Target, a BLUF domain-containing protein from Anaerolineales: MLSIVYASSAVRLFTRSELVDLLEVSHTANNTHGITGMLLYRGGNFIQVIEGENEEVLQLYENIKADPRHKDVTLLTQDPITTRQFPDWSMGFRNLDKMTEEELAGYSDFLDNDFSPAFFKDKPTRAYILLLSFKDSMTD

Starting design, a 79-residue minibinder: MSQRERLFKEFMSILKEYLPDFDVVYANWILKDGRYYFSFLYEGDDNEFKARLSAIEGSEEEAEEAIERLKERLEEALS

Structure prediction before any mutation:
């Protein structure tokens, strides 16, 4: 299996209905292709981890790069895996623009910084740690 | 199309109909021990709504009941 973490920017800010549509389409595609992962959104920027069979993950990543709604698609990590880190998540999603003050206190080092692909290109492990931390906090 | 996919599509259709002016805060789709969960937190101007639905994989009766309960909760919350 393969794990890919990438960052990207929206060409323009997503409306609320566009975010909901993105989640629906992404979930359906992931479920169809046996892909699991987590998607974070902040101010028009995305960080995502995707896990699954090698060819399925690589094909999804190529489709993401071809999507005209995204730009600056930047590969952060690509690692072979034997065990999924997000095995129960066909898709997890968090809108970080909607974090409470209490939640922000635990993530200030990540969220006071630029959330762009360029920012994470030199800090790929930081992006992955952030994704993992929201996995643990979203299991209610 | 699997039961999970049919139920997910119906779940999303209901949320789009009832919560068009709410923002999605988080969304999870979880499959664990033969049970699946769709869990969304939506935020409006003055309120929030946690849209949660679960069913045992393969049980159409439980899936239908889950949809009815979701609609009832939405109607009560938005009345």
């Amino acid at each position: 299996m393969l794990s890919i973490v990438y960052a990207s920017s929206a060409v323009r800010l997503f409306t609320r209905s566009e975010l909901v549509d993105l989640l629906e389409v992404s979930h359906t595609a992931n479920n169809t292709h046996g892909i699991t992962g987590m998607l974070l959104y902040r101010g028009g920027n995305f960080i995502q981890v995707i896990e699954g069979e090698n060819e399925e993950v690589l094909q999804l990543y190529e489709n993401i790069k071809a999507d005209p709604r995204h730009k600056d698609v930047t590969l952060l990590t690509q690692d072979p895996i034997t065990t999924r880190q997000f095995p129960d998540w066909s898709m997890g999603f968090r809108n970080l623009d909607k974090m409470t003050e209490e939640e922000l206190a635990g993530y200030s080092d990540f969220l006071d910084n630029d959330f762009s692909p360029a920012f994470f290109k030199d800090k790929p492990t930081r992006a992955y740690i952030l994704l993992l931390s929201f996995k643990d906090s979203m299991t209610d | 199309m699997s039961q999970r996919e049919r139920l997910f599509k119906e779940f999303m259709s209901i949320l789009k109909e009832y919560l068009p002016d709410f923002d999605v805060v988080y969304a999870n789709w979880i499959l664990k021990d033969g049970r699946y969960y769709f869990s969304f937190l939506y935020e409006g101007d003055d309120n929030e709504f946690k849209a949660r639905l679960s069913a045992i994989e393969g049980s159409e009766e439980e899936a239908e009941e889950a949809i009815e309960r979701l609609k009832e909760r939405l109607e009560e919350a938005l009345s």

The site combines a strand edge with a neighbouring helix. The binder's first strand pairs, backbone to backbone, with target residues between D88 and N95, while its first helix lies against target V20, E24, H27 and N31. Target R16, K98 and M138 flank this surface. All structures and binding changes described here are computed predictions, unconfirmed by measurement. Mutations always refer to the binder, and the starting sequence is the first working design.

## Design 1

With E5→M and F8→L, the design ranks far worse, and no reliable complex is predicted. In the binder's first helix, E5 hydrogen-bonds to target N31 and F8 rests on target E24 and H27. Losing the carboxylate, the broad ring or both may loosen this helix.

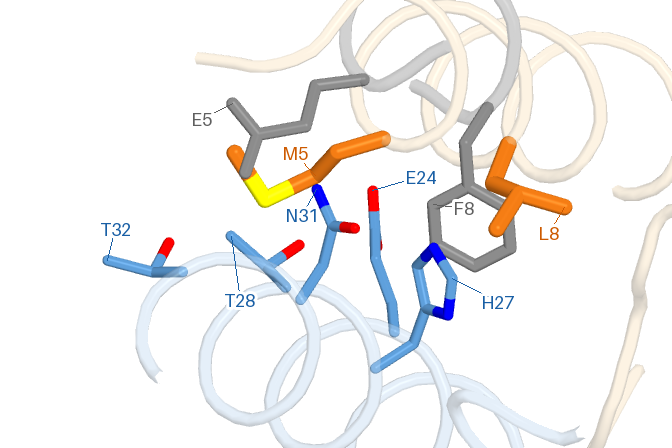
E5→M and F8→L overlaid on the working design's pose near target E24, H27 and N31, with old side chains gray, new ones orange and target residues blue. Dashes in these pictures mark polar contacts in a single prediction; some don't hold up in repeat predictions, and the text doesn't count them.

## Design 2

K9→G with A27→V is predicted to impair binding greatly, leaving the pose uncertain. Binder K9 makes no lasting target contact, whereas A27 pairs with and packs against target F93. Glycine could destabilize the first helix, but its effect cannot be separated from the valine's.

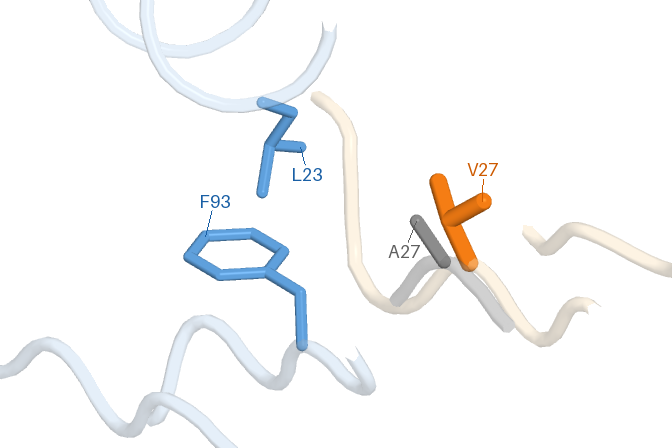
A27→V beside target L23 and F93.

## Design 3

P20→L and F22→V rank far worse and give no dependable pose. Both loop residues only graze target R16, so contacts explain little. They may instead shape the turn into the pairing strand.

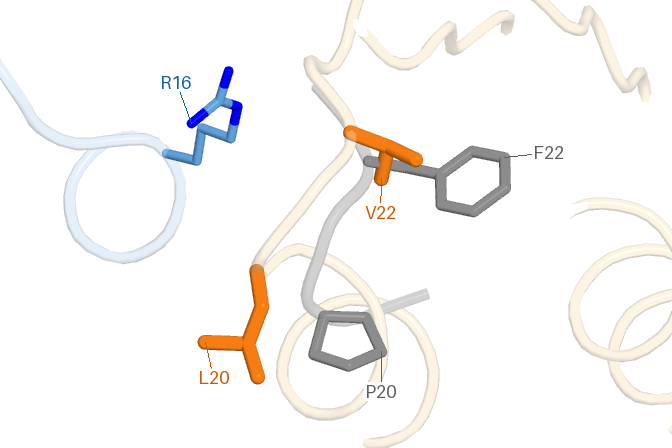
P20→L and F22→V near target R16.

## Design 4

Combining W29→M with L31→Y ranks far worse, with no clear placement on the target. In the binder's first strand, W29 leans on target H27 and pairs with S90 and M91, while L31 pairs with target D88. Both new residues can form such backbone bonds, so the cause is unclear.

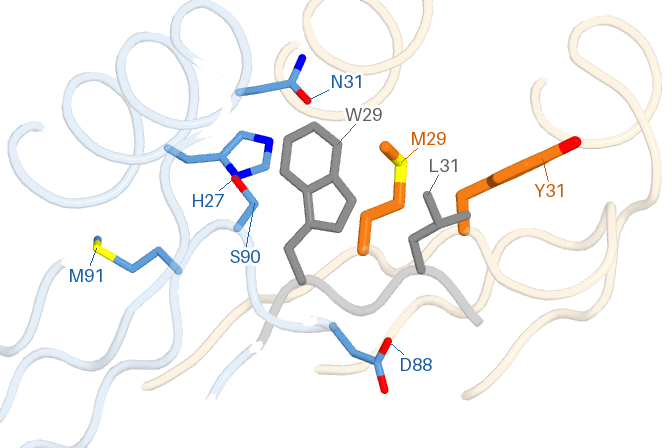
W29→M and L31→Y overlaid on the working design's pose near target H27, D88, S90 and M91.

## Design 5

N28→D, W29→M and I30→M together are predicted to impair binding severely, and the complex becomes uncertain. Binder N28 and I30 lie against target W89, and N28 hydrogen-bonds to the target's M138 backbone. Aspartate lacks the amide donor, one possible cause among these changes.

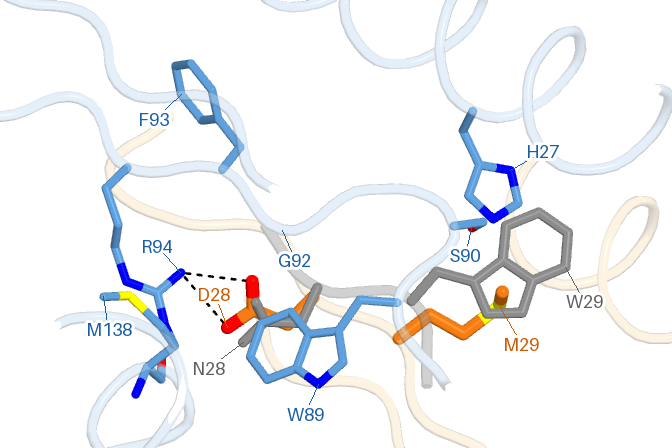
N28→D and W29→M beside target H27, W89 and M138.

## Design 6

F8→L with N28→F also ranks far worse, without a trustworthy pose. Leucine offers target E24 and H27 less surface, and phenylalanine cannot reproduce the side-chain hydrogen bond to target M138. Either could matter.

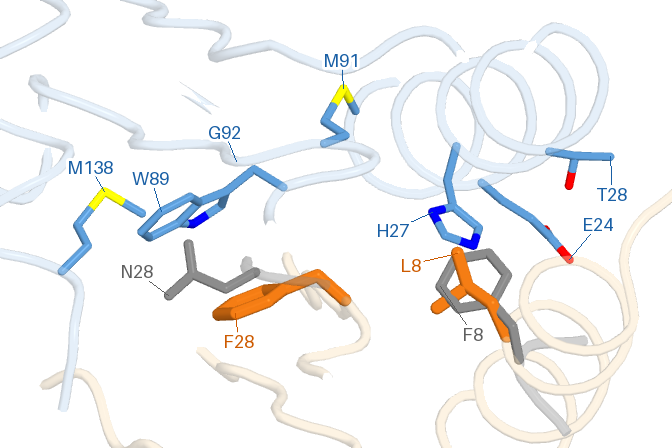
F8→L and N28→F overlaid on the working design's pose near target E24, H27, W89 and M138.

## Design 7

The set M12→L, A27→E and R52→Q ranks far worse and yields no settled complex. The original residues touch target E24, F93 and D140, respectively. Placing a charge against the nonpolar F93 is a plausible cost, though not an isolated one.

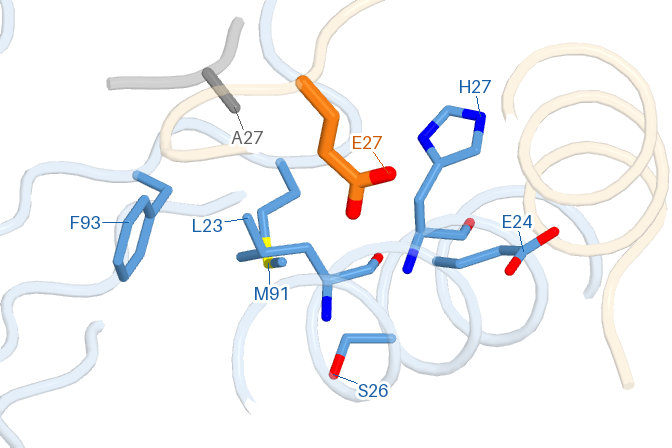
A27→E overlaid on the working design's pose near target L23, M91 and F93.

## Design 8

S2→G, E5→A and K32→E are predicted to impair binding greatly, with no reliable pose. Binder S2 has no steady contact, and K32 only brushes target D88. Alanine cannot make E5's bond to target N31, and the new glutamate might repel D88.

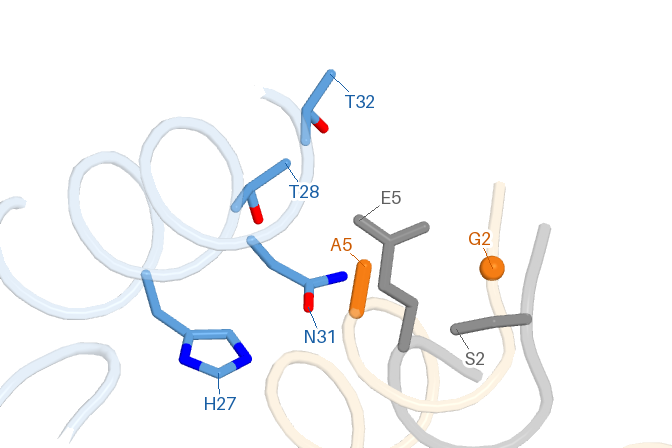
S2→G and E5→A near target H27, T28 and N31.

## Design 9

With R4→E, A27→I and L31→K, the design ranks far better and becomes the working design. Binder E4 settles against target N31, which the arginine hardly reached. I27 keeps the backbone pairing with target F93, but its side chain now packs against target M91, as does binder F8. K31 retains the backbone bond to target D88.

A fuller hydrophobic cluster around M91 may contribute, and lysine may suit the acidic D88. No single mutation can be credited, however, and contacts do not explain why the similar valine fared so differently in design 2.

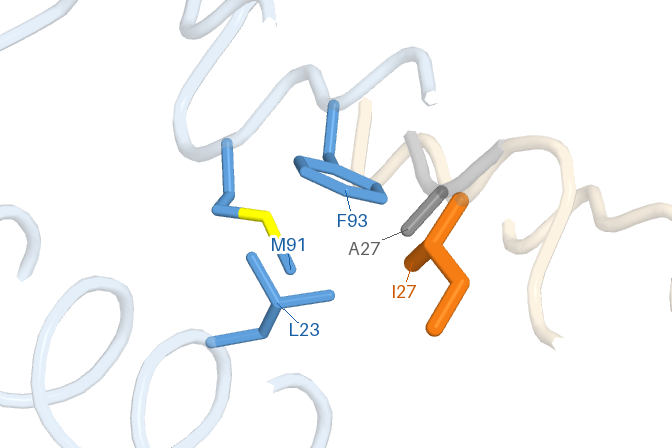
A27→I beside target L23, M91 and F93.

## Design 10

K16→M and N28→R rank far worse than the new working design, and the pose is uncertain. Methionine cannot form binder K16's salt bridges with target D21 and E24. Arginine may fit poorly where the compact N28 meets target W89 and M138.

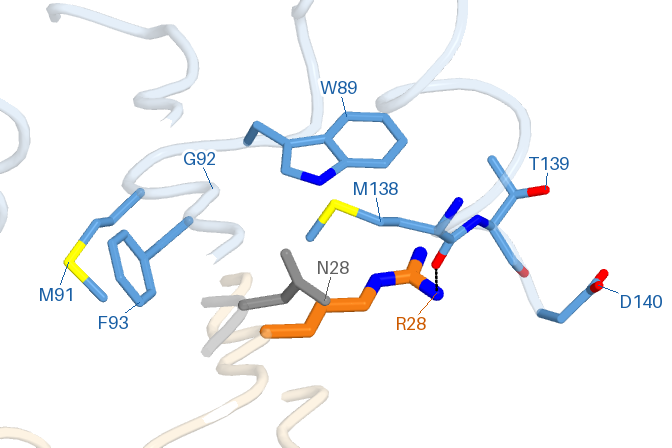
N28→R near target W89 and M138.

## Design 11

D21→A, K31→Y and Y42→W are predicted to impair binding severely, leaving no dependable complex. Binder D21 and Y42 only skim target R16 and V20, respectively, and K31 pairs with target D88. Tyrosine at 31 recurs from design 4, suggesting, without proving, that a ring is unwelcome there.

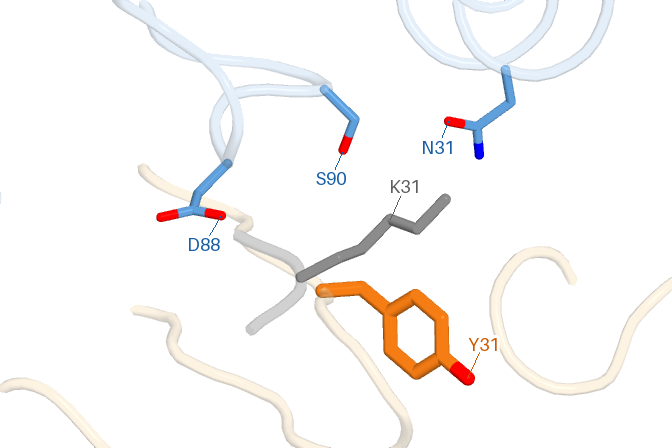
K31→Y beside target N31, D88 and S90.

## Design 12

K16→V with V25→L ranks far worse, with no well-defined pose. The lysine that bridges target D21 and E24 is again removed. Binder V25 pairs with target N95 and touches K98, and leucine's lower strand propensity could add to the cost.

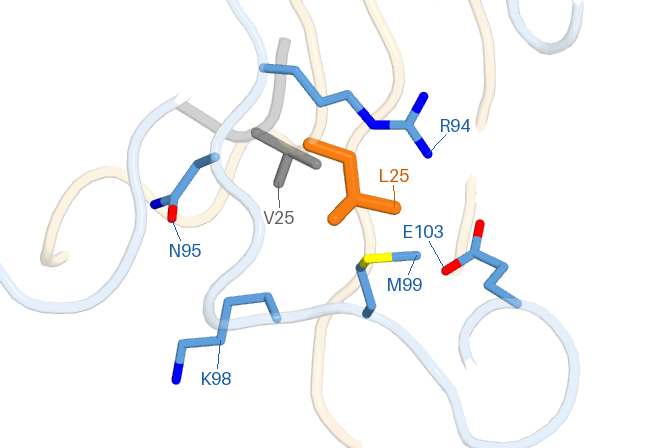
V25→L near target N95, K98 and M99.

## Design 13

The pair D21→Q and Y26→I ranks far worse and cannot be placed reliably. Binder D21 has little target contact, but Y26 lies across target R94 and M138. Isoleucine may be a poor substitute for a flat ring against arginine and methionine.

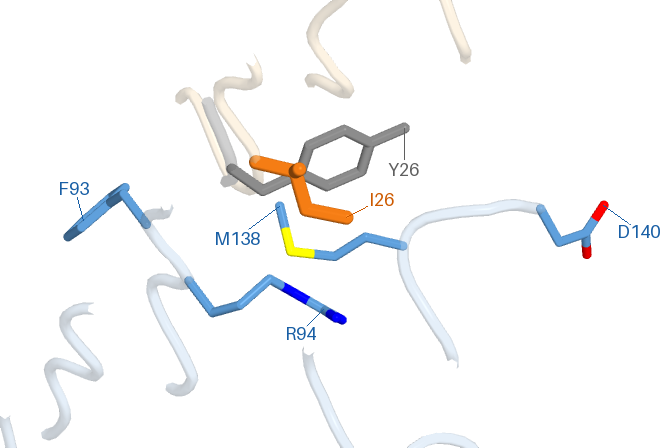
Y26→I beside target R94 and M138.

## Design 14

D23→Y and V25→T are predicted to impair binding greatly, although a pose persists. Binder Y23 packs against target R16 and K98, but the aspartate's salt bridges to both are gone. T25 keeps its pairing with target N95 yet no longer touches K98, and binder E43 also loses its bridge to K98. A new contact between binder M12 and target V20 does not appear to offset the lost charge pairing.

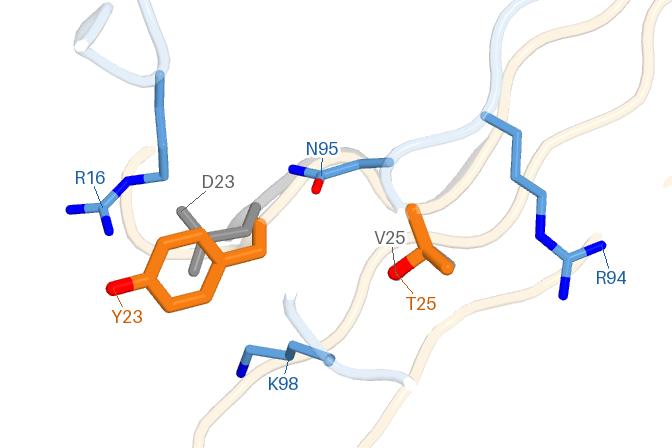
D23→Y and V25→T near target R16, N95 and K98.

## Design 15

P20→S with E43→D ranks worse. Binder S20, like the proline, only grazes target R16, while the shorter D43 hardly reaches target K98 and loses the salt bridge. Binder D21 and V24 gain backbone hydrogen bonds to target R16 and N95, and V24 touches target V20. The lost bridge or a more flexible loop may outweigh these gains.

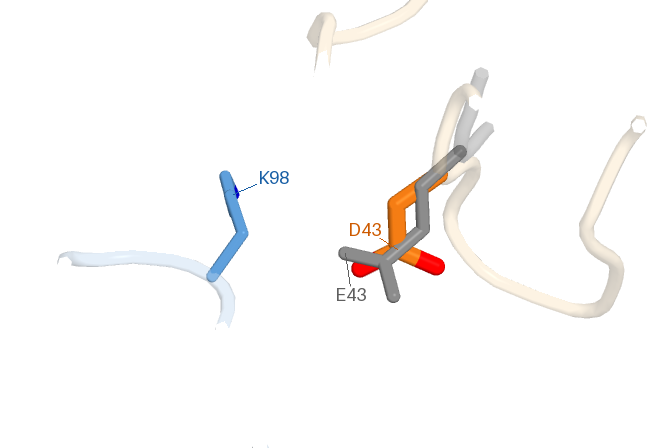
E43→D beside target K98.

## Design 16

W29→M with L41→K is predicted to improve binding, and both are carried forward. In the second strand, binder L41 had no steady target contact, whereas K41 forms a salt bridge with target E103. M29 preserves the packing on target H27 and the pairing with S90 and M91, adding a backbone hydrogen bond to S90. Binder E4, V24 and V25 also gain contacts with target H27, N95 and M99, respectively.

Meanwhile, binder I27, K32 and E43 lose their contacts with target M91, D88 and K98, so none of these seems indispensable. The new salt bridge is a plausible, though not isolated, source of the gain. Methionine at 29 is tolerated here, suggesting that the accompanying mutations or the earlier background hurt designs 4 and 5.

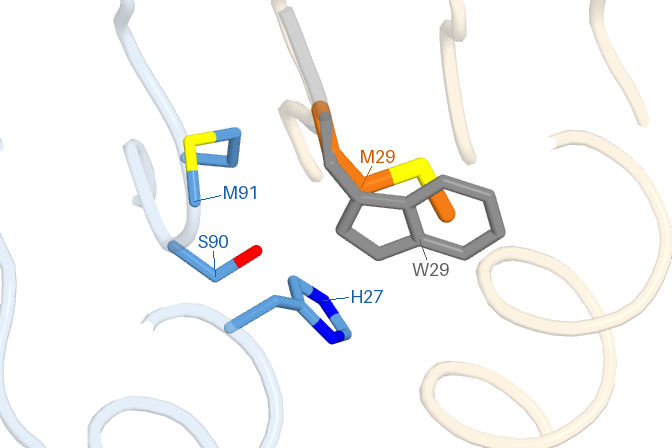
W29→M beside target H27, S90 and M91.

## Final design

Design 16 is the best overall: MSQEERLFKEFMSILKEYLPDFDVVYINMIKKDGRYYFSFKYEGDDNEFKARLSAIEGSEEEAEEAIERLKERLEEALS

It carries R4→E, A27→I, W29→M, L31→K and L41→K, ranks far better than the start and has a confidently predicted interface.

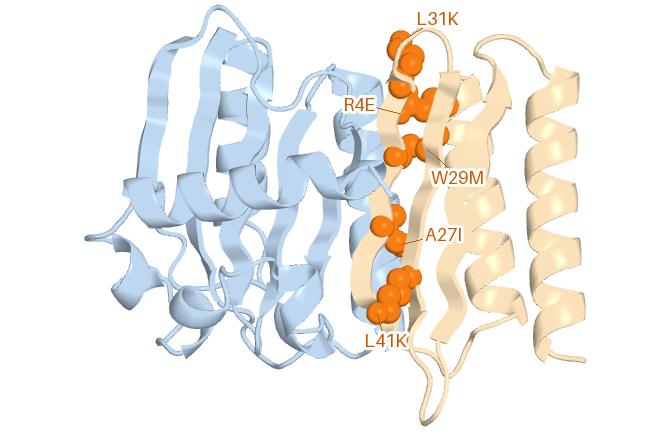
The final complex, with the target pale blue, the binder pale orange and side chains that differ from the start as orange spheres.

## What the predictions favor

The predictions favor a binder strand that pairs along target D88 to N95 through positions 25, 27, 29 and 31. Its side chains are hydrophobic at 24, 25, 27, 29 and 30, with a ring at 26 against target R94 and a compact amide at 28 beside target W89 and M138. In the binder's helix, F8 covers target E24, H27 and M91, while E4 and E5 hydrogen-bond to target H27 and T28.

Around this core, the favored charges complement the target's: binder K16 faces target D21 and E24, binder D23 lies between target R16 and K98, and binder K41 reaches target E103.

Changes to avoid include neutralizing binder K16 or D23, replacing E5, F8, P20, Y26 or N28, and placing glutamate at 27 or tyrosine at 31. Each appears only alongside other mutations, so these cautions remain inferences.